# Designing a minibinder against antibiotic biosynthesis monooxygenase

Our target is antibiotic biosynthesis monooxygenase from Planctomycetia.

Target sequence: MKINRRTLLASGTALAGLSYLGGGLQAGGAETATVPADAIILTAMVKAKTGQEEAVKKALMSMVEPTRQEPGCLCYNLHQSKSAPTNFMFYEQWASKKALDAHGKTPHMKALGGKLKGKTDKGGGVVFYELLE

Starting binder: SELPEEEVERRMQAKADEYVRELGIDPKYRSIVLFAARIVFLLDPGAPPSDERSLAEFDAKLREQAKEMKRALRELRRLRRRRAGGGAAAAQ

The two are predicted to dock like this:
């Protein structure tokens, strides 16, 4: 039996959609949530100019808590490459296209541009993924 | 001269719809294409579009992201065709 396993850790609030199936289940304590079928999975890469790694890191860190509080943010994790410290990557999961669109218009997203101006190299961007297993 | 924020957003949304339609991309990718363009524009020039000039610059990046999406979808189809057809080439 193949079951496509999806585990959700929602930022700020655990969202539990429990249904009473034939025998029913009652929620108790912390529960893992199922990833919605239309969830959007992406990575966003930012390349700092050499010598700007700490300034870029600080700017990107400022996104983490405000973004995790957004409706529909399921995962928002910042990473720095160990082998290329100028390279940063957000791993992101969004509940819907509507949530992703709203994220793109937030005040903290708009402010990030000014914080990064003049500090990044070419080659950053977004890659979208399909969850396989 | 600056444009109202709502006007800028409306025009960005309309252009995303236009390019997805013109390139024959499934509308389900429209929000994704627009978001990718927002990220690329945020990295350079480092501010949201706010006037006619910056909106034209954003428009160019948005079109680029739509073309990239089309190429990626086309390449995926090509790879799936090669895998489906690859079993026939054994005669040497």
């Amino acid at each position: 039996m193949k079951i496509n396993r999806r585990t959700l850790l929602a930022s700020g609030t655990a969202l539990a959609g429990l249904s009473y199936l034939g025998g029913g289940l009652q929620a108790g304590g912390a529960e893992t949530a199922t990833v919605p079928a239309d969830a959007i999975i992406l990575t966003a890469m930012v390349k700092a100019k050499t010598g700007q790694e700490e300034a870029v890191k600080k700017a990107l860190m400022s996104m983490v808590e405000p973004t995790r509080q957004e409706p529909g943010c399921l995962c928002y994790n910042l990473h720095q490459s160990k082998s290329a410290p100028t390279n940063f990557m957000f791993y992101e999961q969004w509940a819907s296209k509507k949530a992703l669109d709203a994220h793109g218009k937030t005040p903290h997203m708009k402010a990030l541009g000014g914080k990064l101006k003049g500090k990044t190299d070419k080659g950053g961007g977004v890659v979208f993924y399909e969850l396989l297993e | 001269s600056e444009l109202p924020e709502e006007e800028v957003e409306r025009r960005m949304q309309a252009k995303a719809d236009e390019y997805v339609r013109e390139l024959g991309i499934d509308p389900k990718y429209r929000s994704i294409v627009l978001f990718a363009a927002r990220i690329v524009f945020l990295l350079d020039p480092g501010a949201p579009p706010s006037d006619e000039r910056s909106l034209a610059e954003f428009d160019a990046k948005l079109r680029e992201q739509a073309k990239e999406m089309k190429r990626a979808l086309r390449e995926l189809r090509r790879l799936r065709r090669r895998r489906a057809g690859g079993g026939a080439a054994a005669a040497q």

Every structure and every shift in binding we discuss is a computed prediction, unconfirmed by measurement.

## 1. Q13L and A36E

With Q13L and A36E, the complex is predicted to form far less readily. Binder position 13, in helix 1, makes no lasting contact either way. Ala36, in helix 2, grazes the target's Val126 and Phe128, while Glu36 only brushes Val126, and the binder shifts. A charge beside hydrophobic residues may be costly, but we cannot separate the changes. The starting design remains our incumbent, the best so far.

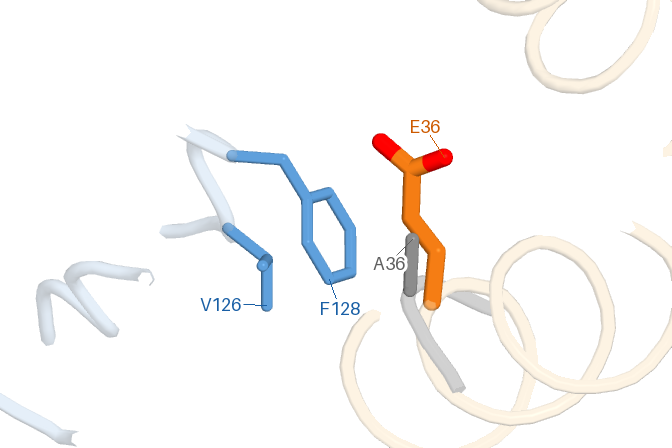
A36E beside target Val126 and Phe128, with the old side chain gray, the new one orange and target residues blue. The close-ups each come from a single predicted structure, whose polar contacts are dashed; the text follows the consensus of the predictions, so the two can differ.

## 2. L42Y and G46T

Swap in L42Y and G46T, and we get a much weaker predicted binder, with no reliable placement on the target. In the incumbent, Leu42 of helix 2 rests against the target's Met109, Leu112 and Gly113, and the binder's loop residue Gly46 forms a backbone hydrogen bond with target Gly114. Larger side chains may crowd this close approach.

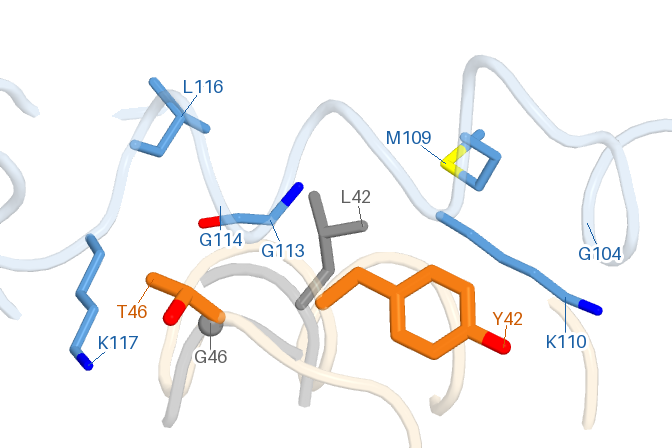
L42Y and G46T near target Met109, Gly113 and Gly114.

## 3. F35I and G46N

The computed effect of F35I and G46N is strongly detrimental, leaving the binding geometry uncertain. Look at the binder's Phe35, in helix 2: it nestles among the target's Leu42, Leu100, His103, Gly104, Met109 and Val126. A shorter, branched isoleucine probably fills that pocket poorly, although losing Gly46 could also be responsible.

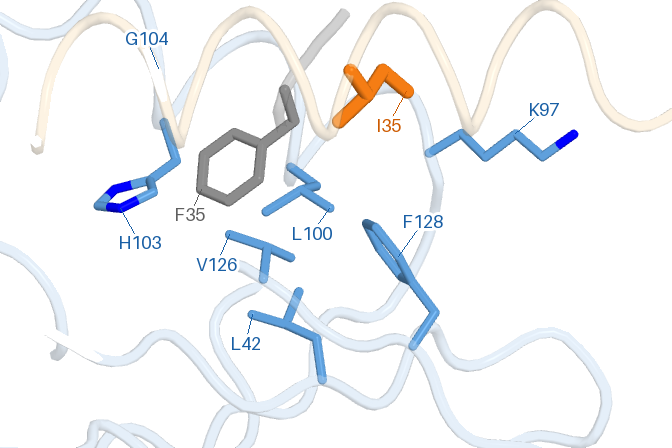
F35I amid target Leu42, Leu100, His103 and Val126.

## 4. I32Y and L42D

The I32Y and L42D changes seem to hurt predicted binding badly, and no trustworthy arrangement emerges. The binder's Ile32, in helix 2, normally leans on target Phe128. Asp42 would bring a charge to the target's hydrophobic Met109 and Leu112, a plausible penalty, but this pair cannot settle the blame.

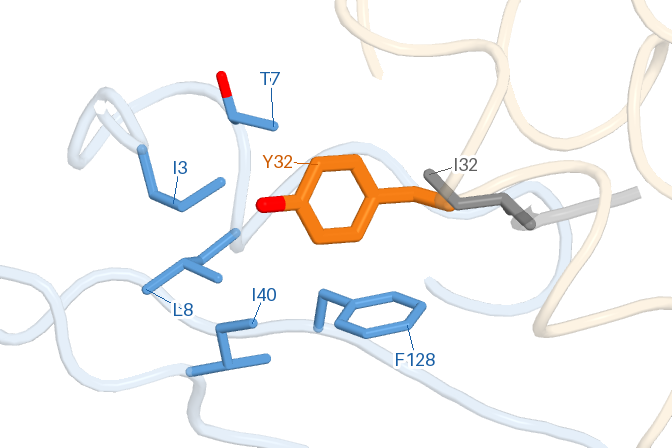
I32Y with target Ile40 and Phe128.

## 5. K28E and L34F

The short version for K28E and L34F: worse predicted binding. Both sit in helix 2. Glu28 merely skims target Lys97, as Lys28 did, so reversing the charge gains no salt bridge. Phe34 gives up leucine's faint contact with target Asp101, and the binder's Phe35 loses target Val126, perhaps disturbed by its bulkier neighbor.

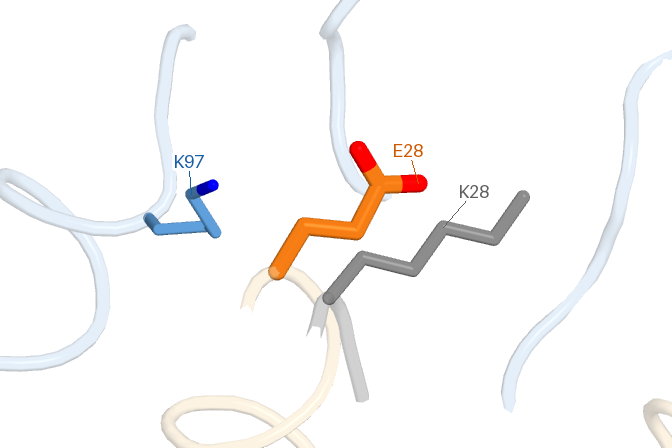
K28E beside target Lys97.

## 6. F35L and L43M

The F35L and L43M variant is predicted to be far less able to bind, and its position on the target is unresolved. Leu43, in helix 2, had touched the target's Val46 and Gly124, with a backbone hydrogen bond to Thr120. Both replacements stay hydrophobic, so shape probably matters too.

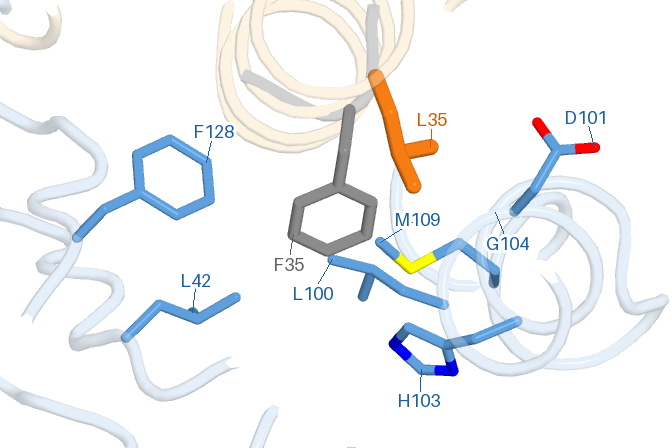
F35L among target Leu42, Leu100, His103 and Met109.

## 7. I32L and F35N

Upon making I32L and F35N, the complex is expected to form far less readily. We have no dependable model of its contacts. Leucine is a mild substitution beside target Phe128, so I suspect the small, polar Asn35, which gives up the pocket-filling ring.

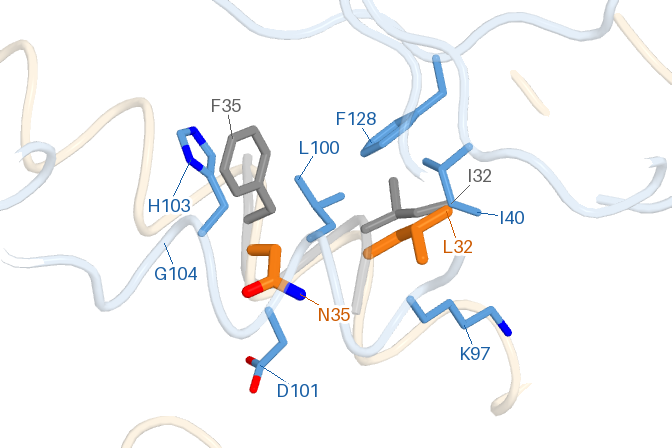
F35N and I32L near target Leu100, His103 and Phe128.

## 8. L43W and G46H

Put in L43W and G46H, and the modelled binder ends up much weaker, without a credible docking. Both add rings where the incumbent runs close to the target's Gly124 and Gly114, so crowding is possible. Every Gly46 replacement so far has fared badly, though always alongside another change.

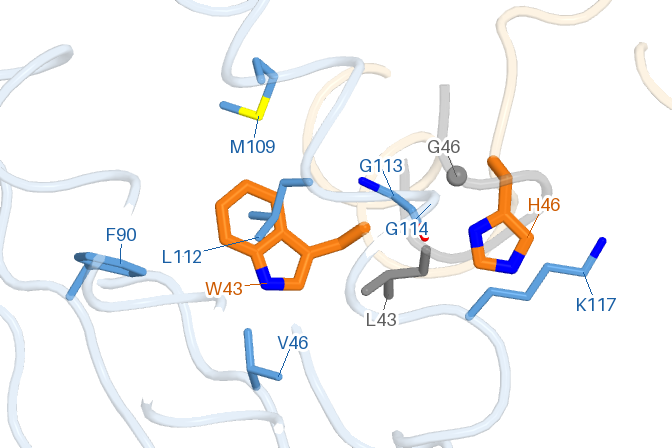
L43W and G46H near target Val46, Gly113 and Gly114.

## 9. I32Y and F35Y

The predicted effect of I32Y and F35Y is favorable. Tyr32 keeps target Phe128 and also reaches Ile40. Tyr35 retains most of phenylalanine's pocket contacts and adds hydrogen bonds to the target's Glu92 and His103, although binder positions 35 and 39 both lose target Met109. The pocket appears to suit a ring with a polar tip.

Notice that I32Y also appeared in variant 4, which points suspicion there toward Asp42. We carry both tyrosines forward as the new incumbent.

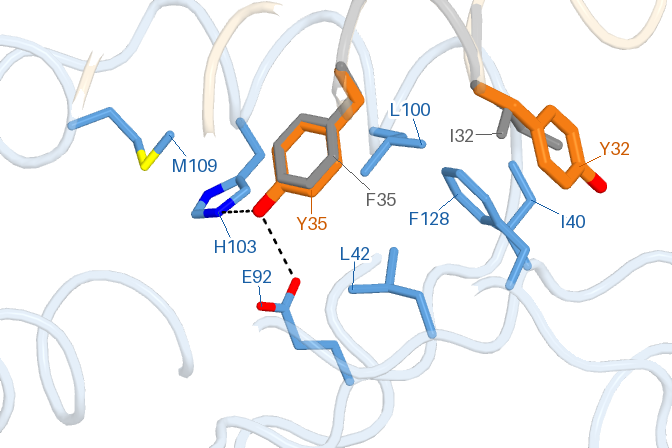
F35Y and I32Y with target Ile40, Glu92, His103 and Phe128.

## 10. Q13E and I39W

The Q13E and I39W changes seem to help predicted binding. Where Gln13 had no steady partner, Glu13 forms a salt bridge with target Lys105. In helix 2, Ile39 touched only target Val126. Trp39 keeps that contact, reaches Ala44, Met45, Val46, Phe90, Met109, Leu112 and Gly125, and hydrogen-bonds to the Met45 backbone.

The indole apparently fills a hydrophobic space that isoleucine left open. Meanwhile, the binder's Tyr35 regains target Met109 but loses its bond to Glu92. Both changes join the incumbent and share the credit.

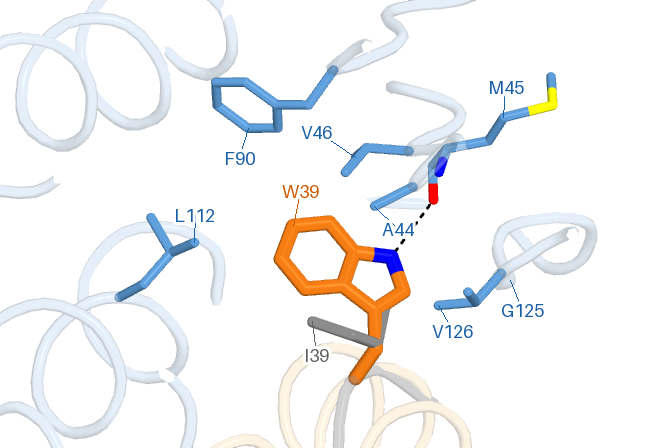
I39W among target Ala44, Met45, Val46, Phe90 and Val126.

## 11. K28W and S31D

For K28W and S31D, the short version is that binding is predicted to be weaker. Trp28 gains packing and a backbone hydrogen bond with target Lys97. But Ser31, in helix 2, had hydrogen-bonded to target Asp101, and Asp31 now sets acid against acid. The binder's Arg30 also loses its salt bridge to Asp101. Repulsion plausibly outweighs the added contact.

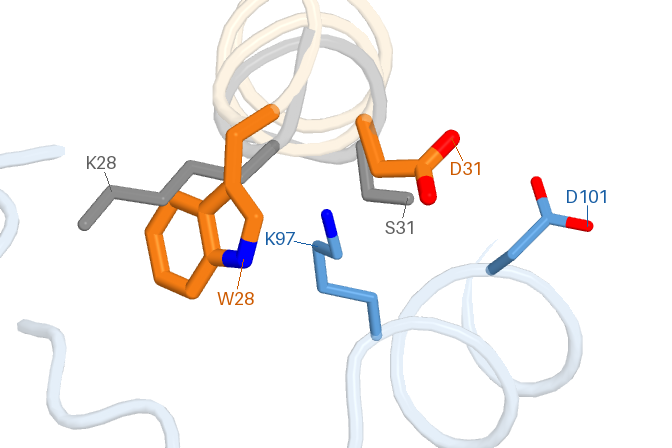
S31D and K28W beside target Lys97 and Asp101.

## 12. E13Q and Y35R

The E13Q and Y35R variant is expected to be less able to bind. Gln13 surrenders the salt bridge to target Lys105. Arg35 pairs with the target's Glu92 and touches Leu100 and Phe128, but abandons most of tyrosine's contacts, including the His103 hydrogen bond. The new ion pair evidently cannot cover the combined losses.

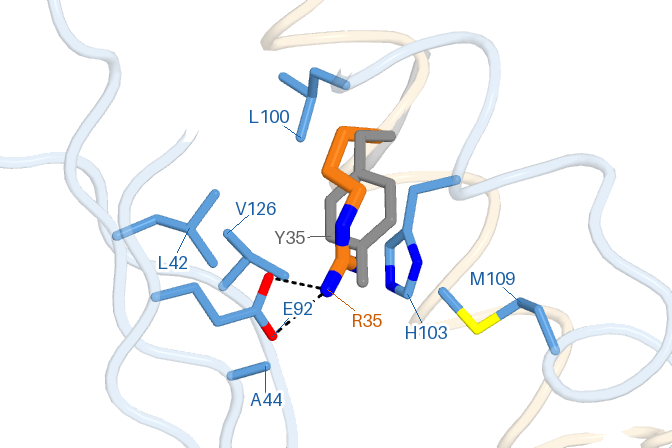
Y35R among target Leu42, Glu92, Leu100 and His103.

## 13. L42F and M69L

With L42F and M69L, the modelled complex forms less readily. The binder's Phe42 keeps target Met109 but loses Leu112 and Gly113, suggesting that a ring fits this helical surface poorly. In helix 3, Leu69 loses the contact that the longer methionine made with target Phe128. Either loss could matter.

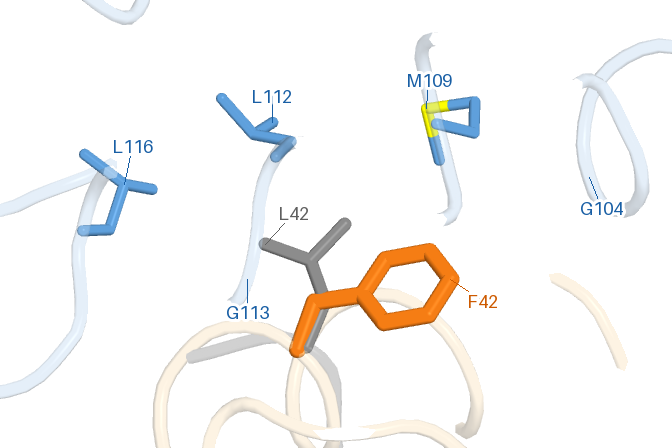
L42F beside target Met109, Leu112 and Gly113.

## 14. E13Q and Y35N

Swap in E13Q and Y35N, and the binder is predicted to be much weaker. The bridge to target Lys105 goes again, and Asn35 manages only contact with the target's Leu100 and a hydrogen bond to Asp101. Variant 12 shares E13Q, so the steeper fall points to position 35: asparagine serves worse than arginine, probably because it leaves more of the pocket empty.

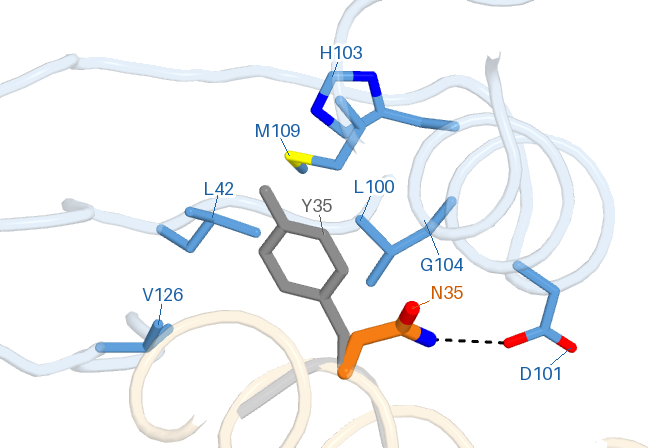
Y35N near target Leu100, Asp101 and His103.

## 15. E9D and P48W

The computed effect of E9D and P48W is roughly neutral. Asp9, in helix 1, keeps glutamate's contact with target Lys105 and adds a salt bridge to Lys110. In the binder's loop, Trp48 touches both lysines, where proline touched only Lys110. However, the binder's Leu42 loses target Leu112. Gains and losses may cancel, and we keep the incumbent.

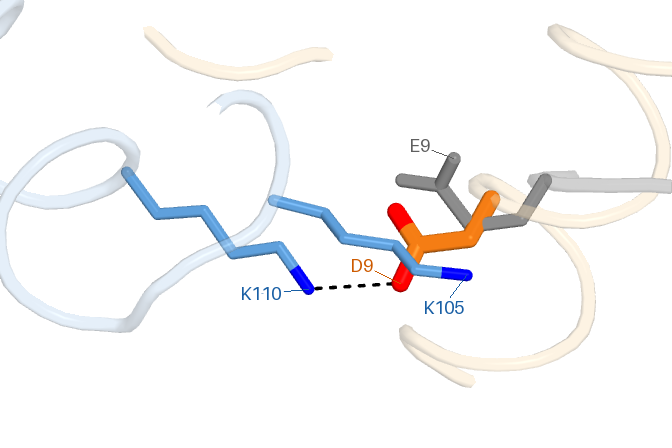
E9D beside target Lys105 and Lys110.

## 16. E9Y and E13L

The E9Y and E13L changes seem to hurt badly in the prediction. Tyr9 only grazes target Lys105, and Leu13 cannot bridge to it. The binder's Tyr35 recovers its bond to target Glu92, but Trp39 loses its bond to the Met45 backbone. Removing both acids may loosen helix 1 and unsettle the core.

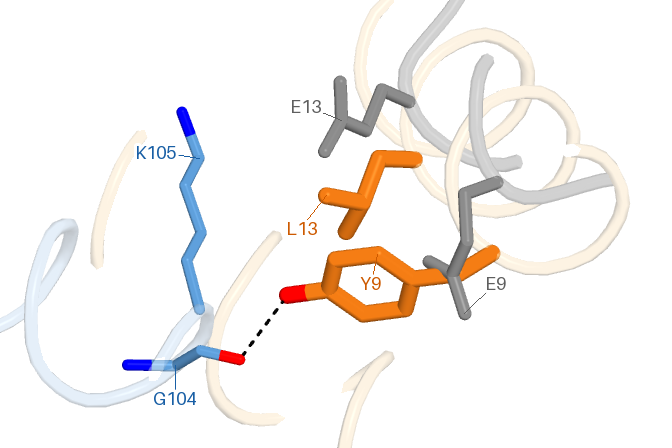
E9Y and E13L near target Gly104 and Lys105, with the old binder laid onto the new pose.

## 17. R30N and L42Y

In short, R30N and L42Y are predicted to worsen binding. In helix 2, Asn30 trades arginine's salt bridge with target Asp101 for a hydrogen bond to Lys97. Tyr42 touches the target's Met109 and Lys110 and bonds to the Gly104 backbone, but, like Phe42, it loses Leu112 and Gly113. Leucine again looks the better fit, though the lost bridge may contribute.

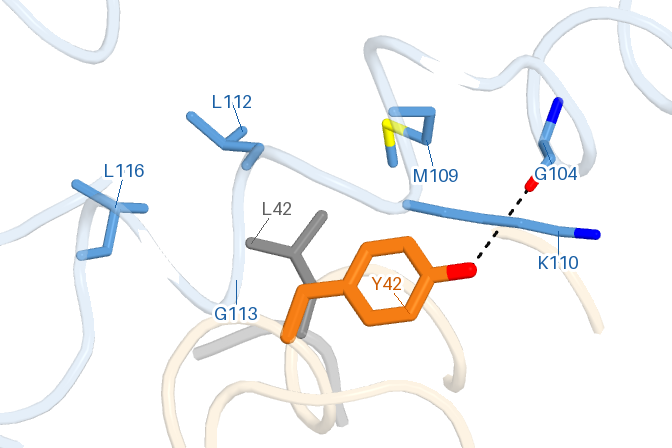
L42Y near target Gly104, Met109, Leu112 and Gly113.

## What this target wants

Our best design is variant 10, which carries Q13E, I32Y, F35Y and I39W and is predicted to bind far better than the start, with a confidently modelled interface.

Final binder: SELPEEEVERRMEAKADEYVRELGIDPKYRSYVLYAARWVFLLDPGAPPSDERSLAEFDAKLREQAKEMKRALRELRRLRRRRAGGGAAAAQ

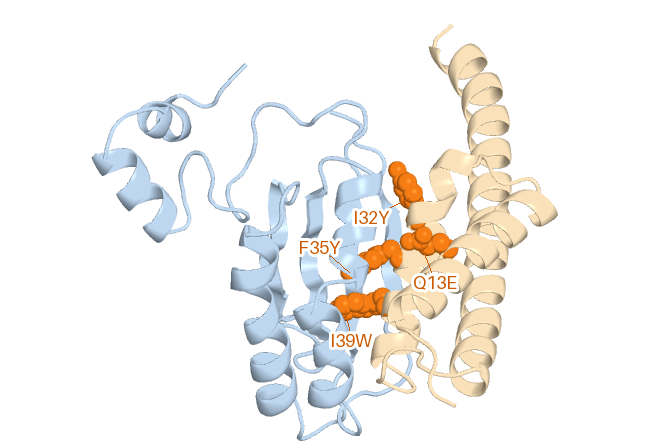
The final complex, with the target pale blue, the binder pale orange and side chains that differ from the start as orange spheres.

The predictions favor an aromatic core on binder helix 2: Tyr35 in the pocket by target Leu100 and His103, Trp39 against the target's strands around Met45 and Val126, and Tyr32 over target Ile40 and Phe128. Beside that core, they favor keeping the binder's Leu42, Leu43, Gly46 and Met69.

Around the edge, they favor complementary charges: binder acids at 5, 9 and 13 facing target Lys105 and Lys110, and the binder's Arg30 and Ser31 facing target Asp101.

They disfavor non-aromatic residues at binder position 35, rings or an acid at 42, acids at 31 or 36, and stripping the acids from helix 1. Because the changes came in pairs, these preferences remain inferences.